# Substitutions in an antibody Fv against dTTP/UTP pyrophosphatase

The target is dTTP/UTP pyrophosphatase from Bacteroidota.

Target sequence: MIPKNLENYRIVLASKSPRRQQLLADLGIDFETEIHEVDEVFPEGLPMEEIPQYLARLKAEPFVETLKEKDLVITSDTIVYVDGEVLGKPADYEEAVAMLQKLSGRRHEVVTGVCLTSTTKQVSFASVTDVFFKELSQEEIDYYITHYKPYDKAGAYGIQEWIGYIGIERIEGSYFNVMGLPVQHLYEELSKW

Starting Fv: VH: QVELVQSGAEVKKPGESLKISCKGSGYTFTFNFSGWVRQAPGKGLEWMGIIDPFRLTTRYSPSFQGQVTISADKSISTAYLQWSSLKASDTAMYYCARADIFKINNGFDYWGQGTLVTVSS VL: DIALTQPASVSGSPGQSITISCTGTSSDVRIIDVVSWYQQHPGKAPKLMIYEVSKRPSGVSNRFSGSKSGNTASLTISGLQAEDEADYYCSSYTIKDRKYVFGGGTKLTVL

Co-folded model of the target and the binder:
Amino acid sequence: MIPKNLENYRIVLASKSPRRQQLLADLGIDFETEIHEVDEVFPEGLPMEEIPQYLARLKAEPFVETLKEKDLVITSDTIVYVDGEVLGKPADYEEAVAMLQKLSGRRHEVVTGVCLTSTTKQVSFASVTDVFFKELSQEEIDYYITHYKPYDKAGAYGIQEWIGYIGIERIEGSYFNVMGLPVQHLYEELSKW
Amino acid sequence: QVELVQSGAEVKKPGESLKISCKGSGYTFTFNFSGWVRQAPGKGLEWMGIIDPFRLTTRYSPSFQGQVTISADKSISTAYLQWSSLKASDTAMYYCARADIFKINNGFDYWGQGTLVTVSS
Amino acid sequence: DIALTQPASVSGSPGQSITISCTGTSSDVRIIDVVSWYQQHPGKAPKLMIYEVSKRPSGVSNRFSGSKSGNTASLTISGLQAEDEADYYCSSYTIKDRKYVFGGGTKLTVL
Repeated sequence: MIPKNLENYRIVLASKSPRRQQLLADLGIDFETEIHEVDEVFPEGLPMEEIPQYLARLKAEPFVETLKEKDLVITSDTIVYVDGEVLGKPADYEEAVAMLQKLSGRRHEVVTGVCLTSTTKQVSFASVTDVFFKELSQEEIDYYITHYKPYDKAGAYGIQEWIGYIGIERIEGSYFNVMGLPVQHLYEELSKW
Repeated sequence: QVELVQSGAEVKKPGESLKISCKGSGYTFTFNFSGWVRQAPGKGLEWMGIIDPFRLTTRYSPSFQGQVTISADKSISTAYLQWSSLKASDTAMYYCARADIFKINNGFDYWGQGTLVTVSS
Repeated sequence: DIALTQPASVSGSPGQSITISCTGTSSDVRIIDVVSWYQQHPGKAPKLMIYEVSKRPSGVSNRFSGSKSGNTASLTISGLQAEDEADYYCSSYTIKDRKYVFGGGTKLTVL
């Protein structure tokens, strides 16, 4: 159910991610999809929660010149953060293995930044979920990468896939945030737009 | 302590070039836009432009587009304002100021002391 | 194009409250939602007094307050003091046009 204050808005989700599109659709919000590529580089030394917010705001910049009065653009970015390091999408099999080995047997944070942009207002927020992996065997890592090909996912995994079923012992925070969009927090921010 | 220190006053002739500087300290330079504001004698404040010193991207006021160059060197936390050929109408006080990249609604929270530029024959 | 209009001058006596207005002219953008106010004493750099319409930076006296109504933002100074005599500028940032704009300034005289 779209919040009443936004009933006349054109909502744009700036994401190719089928997961984010489905999550937003499941809120009962009609939206358009539009993507403009940006160079996703951020300054060194940003606090963990600021990194994905910076990138979400950067992704909003191409839309600014074409915004109309009742447009609302949703941009987002999700990072996997472990031992002070941001894990991106793995470039190849070897990098995917290395990422899963870094996550194995420990806690990490999944942090999604969301930026909401209209002609008159821009608001960003971050949502943090702690994720706890069991110790993964090399056989489990190889099986997952070979069969699921998680090259489109930060940290080389998706919680909704087999590796989440067998390997994630606990989370503290929103499950949907780990999938790529913190829809509960997003709904609250939309409701107060 | 957040501080913006500008280069000293300049007396120039029409047609000369000039580059003035603004050095930031006490904050992370790349987390902030650096902006330039002009104030002609007896006049109000005019925004000239800003720079993101990490991406080196600039935005100019339409009145100043093509008239000045804004640049930055993040290795020394310094922003610059530059003219290739000064005019007498460039006589003014020039301020630098910073704005938080992440909270653009906060305005310019810290300002340099100003650089007086006098252009006369 | 976006503009902010302020009165040229305003005056008040010590102890009084005064208000300085800042009116936007945009037909497409509500720039009053993100107004900042700056104080400038003669020969000095501007100082941020209010941001985001009504928020005060750390170190700014609670005698200074901001508000809005319709397409007009207001700076109110209560308990007027001689040191408040200065020029006051409103300013805004427009997301659509990616630019900052200043009002023309208001000279406050404390009588």

Every structure and every effect on binding described here is a computer model's judgment of the interface, with nothing measured.

## CDR-L3 and CDR-H2

Variant 1 makes the substitution L:K99R in CDR-L3 (H: and L: mark the binder's heavy and light chains, each numbered sequentially). The lysine has no lasting contact with the target. Does arginine make a difference?

Prediction: The variant ranks about level with the starting design, which remains the incumbent, or best design so far. The arginine cannot be placed reliably. Keeping the charge at a position with no steady partner probably changes little.

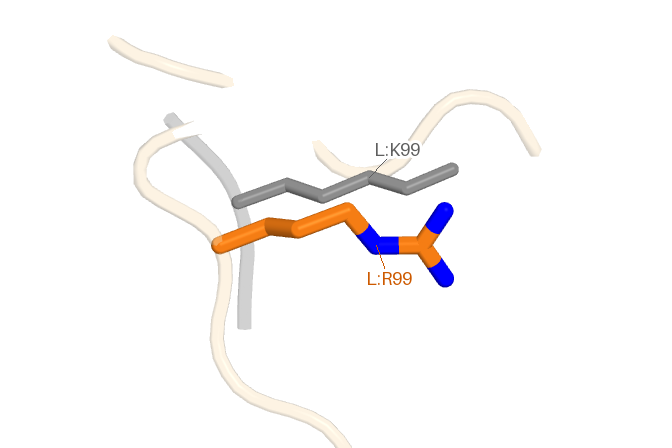
L:K99R has no target residue near enough to draw; close-ups show the old side chain in gray, the new one in orange and any target residues in blue. The close-ups each come from a single predicted structure, whose polar contacts are dashed; the text goes by what most predictions agree on, which may be fewer bonds.

Variant 2 carries H:D52E in CDR-H2, where the aspartate only grazes target Y54. What does a longer acid do?

Prediction: It is predicted to impair binding, so the aspartate stays. The glutamate's position is uncertain, and the faint original contact does not explain the loss. There may be little room for an extra methylene.

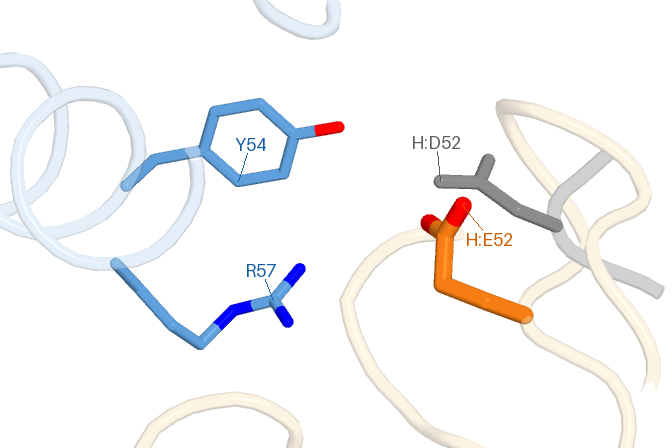
H:D52E is shown with target Y54 and R57.

Variant 3 introduces L:I95T in CDR-L3. The isoleucine rests against target V64, T120, K121 and Q122. How does threonine compare?

Prediction: This is a poorer predicted binder than the incumbent, with no dependable placement for the new residue. Threonine keeps the branched shape but is smaller and more polar, so it probably covers less of V64 and the nonpolar parts of the nearby residues.

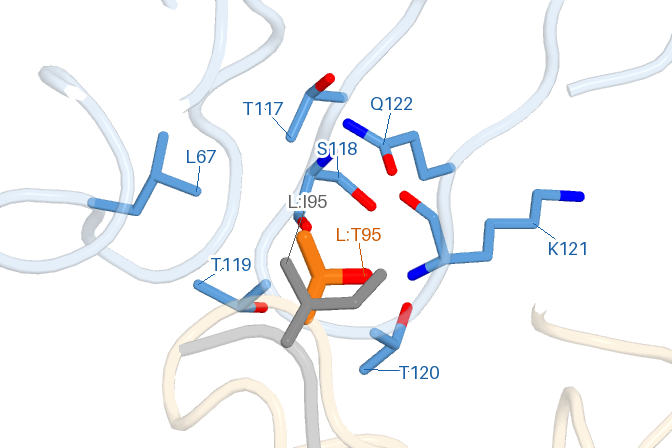
L:I95T appears beside target L67 and T117 through Q122.

Variant 4 replaces the same isoleucine, lying between target V64 and T120 through Q122, by L:I95E. What follows from putting an acid near target K121?

Prediction: Predicted affinity is lower, and isoleucine is retained. The modelled arrangement is too uncertain to show a salt bridge. Stripping water from a carboxylate at a packed site may cost more than a nearby lysine can repay.

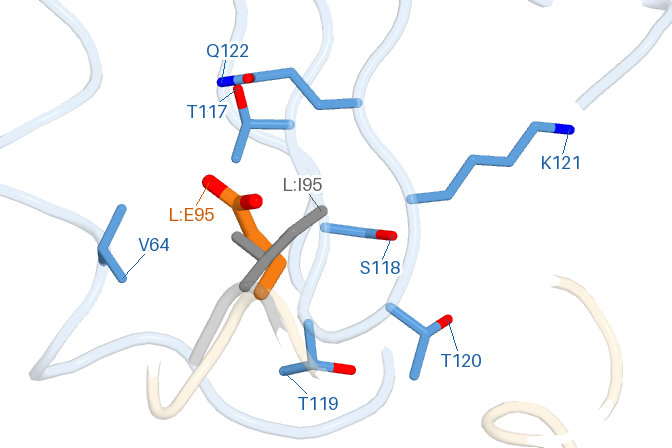
L:I95E is drawn with target V64 and T117 through Q122.

## Nonpolar contacts of CDR-H1, CDR-H3 and CDR-L3

Variant 5 makes H:F31N in CDR-H1. The phenyl ring lies against P43, G45 and L46 in a target loop. How does a small amide fare there?

Prediction: It ranks worse and is dropped. Where the asparagine sits is unresolved. Proline, glycine and leucine offer a largely nonpolar surface, which a broad ring plausibly covers better than a short polar group.

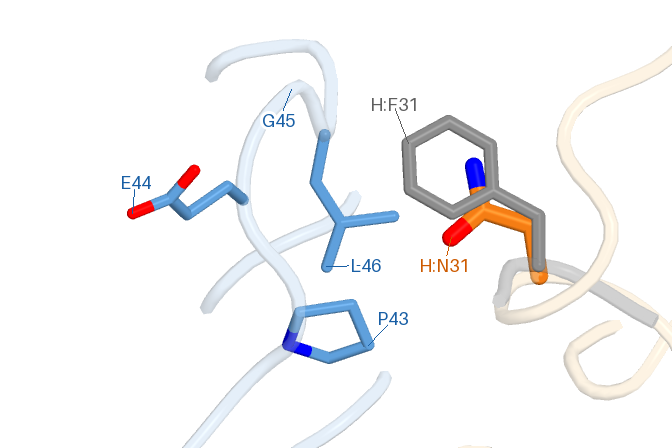
H:F31N is shown beside target P43, E44, G45 and L46.

Variant 6 carries H:F102D in CDR-H3, where the ring meets target L46 and Y54. What is the effect of aspartate?

Prediction: The result is a predicted loss, leaving the incumbent unchanged. No trustworthy contacts emerge for the aspartate. It likely gives up nonpolar packing while bringing a negative charge near target E50.

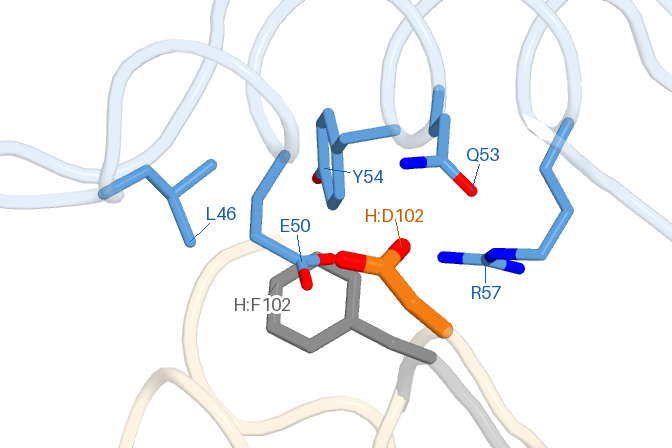
H:F102D appears among target L46, E50, Q53, Y54 and R57.

Variant 7 introduces L:I95W at the isoleucine that contacts target V64 and T120 through Q122. What does a larger hydrophobic side chain do?

Prediction: Tryptophan ranks worse and is not kept. Its placement is unclear, but alongside the threonine and glutamate results, this suggests that the site selects for size and shape as well as nonpolar character.

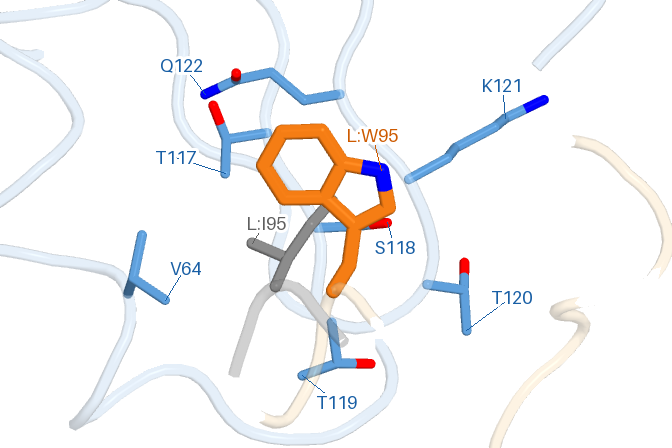
L:I95W is shown with target V64 and T117 through Q122.

## Around target T119 through Q122

Variant 8 makes H:N105Q in CDR-H3, still on the starting design. The asparagine only brushes target Q122. What happens when its amide extends further?

Prediction: The predicted gain is large, and this variant becomes the incumbent. The glutamine hydrogen-bonds to the backbone of target T120 and Q122. Elsewhere, H:R59 gains a salt bridge with target E61, and H:F102 comes against target E50. The extra methylene probably lets the amide reach backbone groups that asparagine cannot, and may help settle the wider interface.

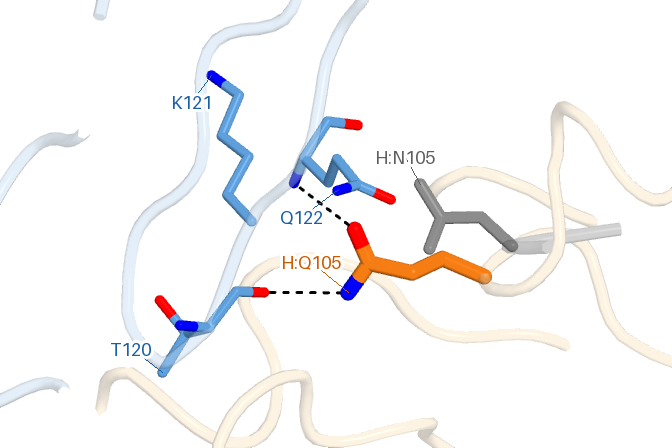
H:N105Q is drawn with target T120, K121 and Q122.

Variant 9 adds L:I95Q to the new incumbent. Here the isoleucine nestles against target V64 and T119 through Q122, and its backbone hydrogen-bonds to that of T119. How does glutamine fare at this position?

Prediction: It is a far poorer predicted binder and is discarded. The glutamine still touches target T120 through Q122 but loses V64 and T119. Although H:F102 gains contact with target R57, hydrogen bonds to the target backbone disappear between H:Q105 and T120, L:K96 and E65, and L:R98 and E61. The isoleucine's fit may therefore hold neighboring polar groups in register.

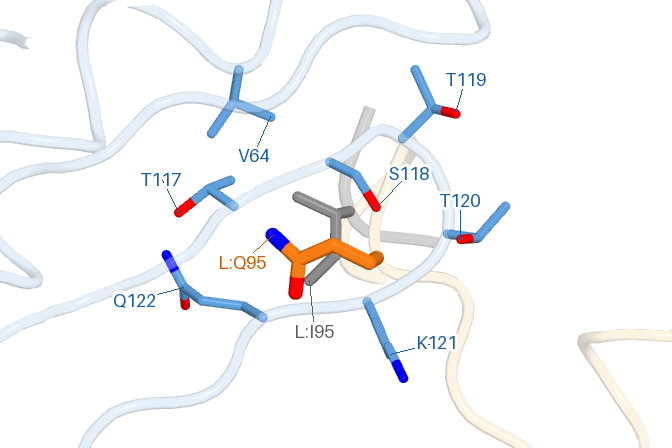
L:I95Q appears beside target V64 and T117 through Q122.

Variant 10 carries L:Y93R in CDR-L3. The tyrosine makes only glancing contact with target T120. Does replacing it matter?

Prediction: Predicted affinity is much lower, so tyrosine stays. The arginine has no reliable modelled position, and direct contacts do not account for so large a drop. The ring might support the binder's own loops.

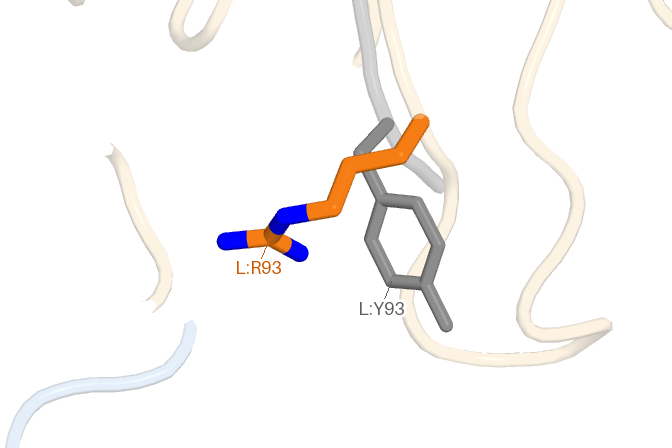
L:Y93R is shown with no target residue close enough to draw.

## The target's Y54 surface and T119 loop

Variant 11 makes H:R55M in CDR-H2. The arginine hydrogen-bonds to target Y54 and the backbone of target D39 and V41, and leans on target L58. How does a long, uncharged side chain compare?

Prediction: Methionine ranks far worse, and the incumbent stands. Its contacts cannot be assigned with confidence, but its side chain cannot donate hydrogen bonds. Losing the arginine's links to the target backbone is the likely cost.

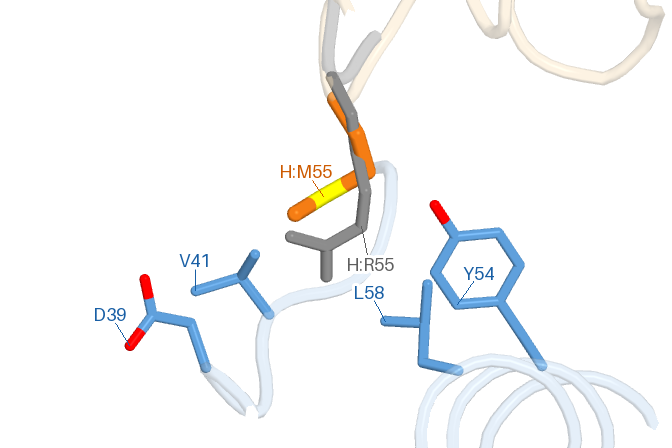
H:R55M is drawn with target D39, V41, Y54 and L58.

Variant 12 introduces L:T94I in CDR-L3, where the threonine just skims target T119. What comes of exchanging its hydroxyl for an ethyl group?

Prediction: The substitution is predicted to improve binding and joins H:N105Q in the incumbent. Isoleucine touches T119 just as lightly, so target contacts leave the gain unexplained. It may steady the loop that presents L:I95.

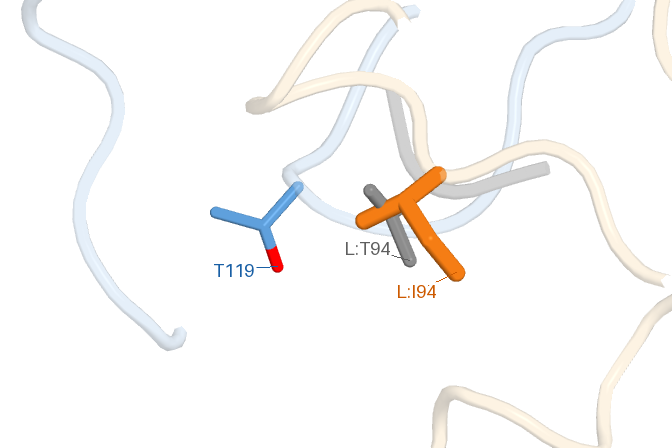
L:T94I appears next to target T119.

Variant 13 carries H:R55K. The arginine still bonds to target Y54 and the backbone of D39 and V41, while resting on L58. What is the effect of a different positive side chain?

Prediction: Lysine brings a predicted loss, and arginine is retained. The new side chain makes only faint contact with target Y54 and L58, and the hydrogen bonds are gone. Charge alone seems insufficient: the site probably needs the reach and spread of donors that a guanidinium group provides.

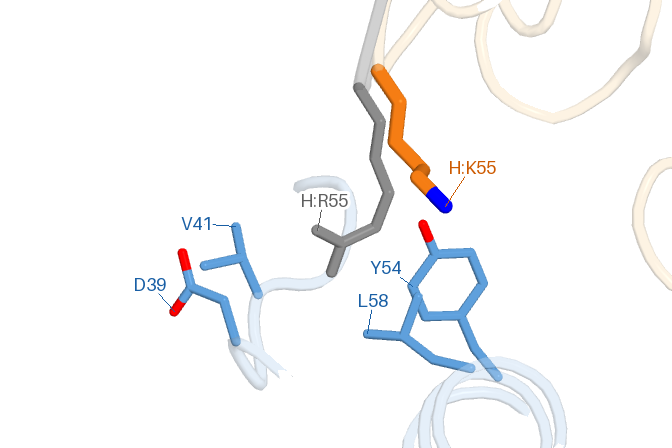
H:R55K is shown among target D39, V41, Y54 and L58.

Variant 14 makes H:F102L. In the incumbent, the ring contacts target L46, E50, Q53 and Y54, and the residue's backbone hydrogen-bonds to target R57. How does a smaller nonpolar side chain fare?

Prediction: It is a better predicted binder and becomes the incumbent. Leucine keeps contact with target E50, Q53 and Y54, without the L46 contact or the bond to R57. Meanwhile, L:D28 comes near the like-charged target E69. These changes do not obviously explain a gain. Given the aspartate result, this helix face probably prefers a nonpolar partner, and leucine may fit it more comfortably than a ring.

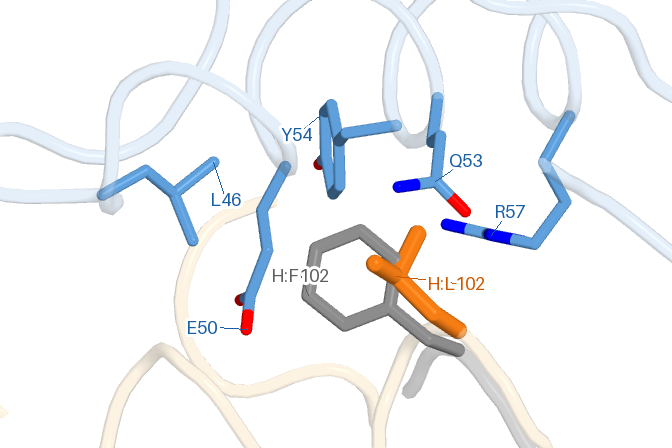
H:F102L is drawn with target L46, E50, Q53, Y54 and R57.

## The whole interface

The best design combines H:F102L, H:N105Q and L:T94I. It ranks far better than the start, and its interface is confidently predicted.

Final Fv: VH: QVELVQSGAEVKKPGESLKISCKGSGYTFTFNFSGWVRQAPGKGLEWMGIIDPFRLTTRYSPSFQGQVTISADKSISTAYLQWSSLKASDTAMYYCARADILKIQNGFDYWGQGTLVTVSS VL: DIALTQPASVSGSPGQSITISCTGTSSDVRIIDVVSWYQQHPGKAPKLMIYEVSKRPSGVSNRFSGSKSGNTASLTISGLQAEDEADYYCSSYIIKDRKYVFGGGTKLTVL

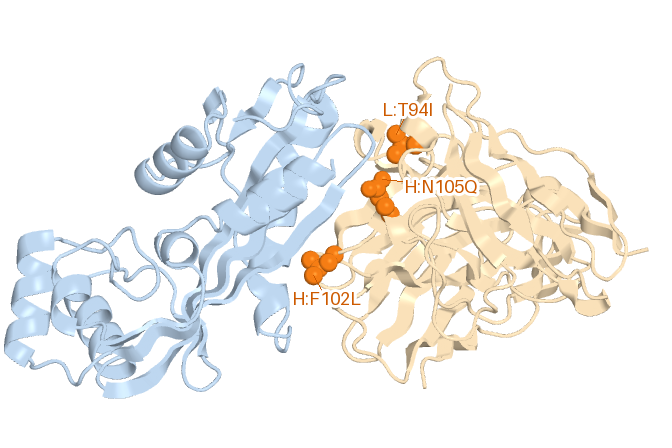
The final complex shows the target in pale blue, the binder in pale orange and the side chains that differ from the start as orange spheres.

The predictions favor side chains that reach the target's exposed backbone: arginine at H:55 for target D39 and V41, and glutamine at H:105 for target T120 and Q122. They also favor nonpolar groups of suitable size, with phenylalanine at H:31 against the target's P43 loop, leucine at H:102 against its Y54 helix, and isoleucine at L:95 against its T119 through Q122 stretch. Tyrosine at L:93 and isoleucine at L:94 are preferred despite scant target contact, possibly as loop supports. H:R59 and L:R98 form modelled salt bridges with target E61, though no variant tests them.

They disfavor polar or charged replacements at the nonpolar sites, tryptophan's bulk at L:95, a longer acid at H:52, arginine at L:93, and substitutes at H:55 that keep only arginine's charge or its long, flexible shape.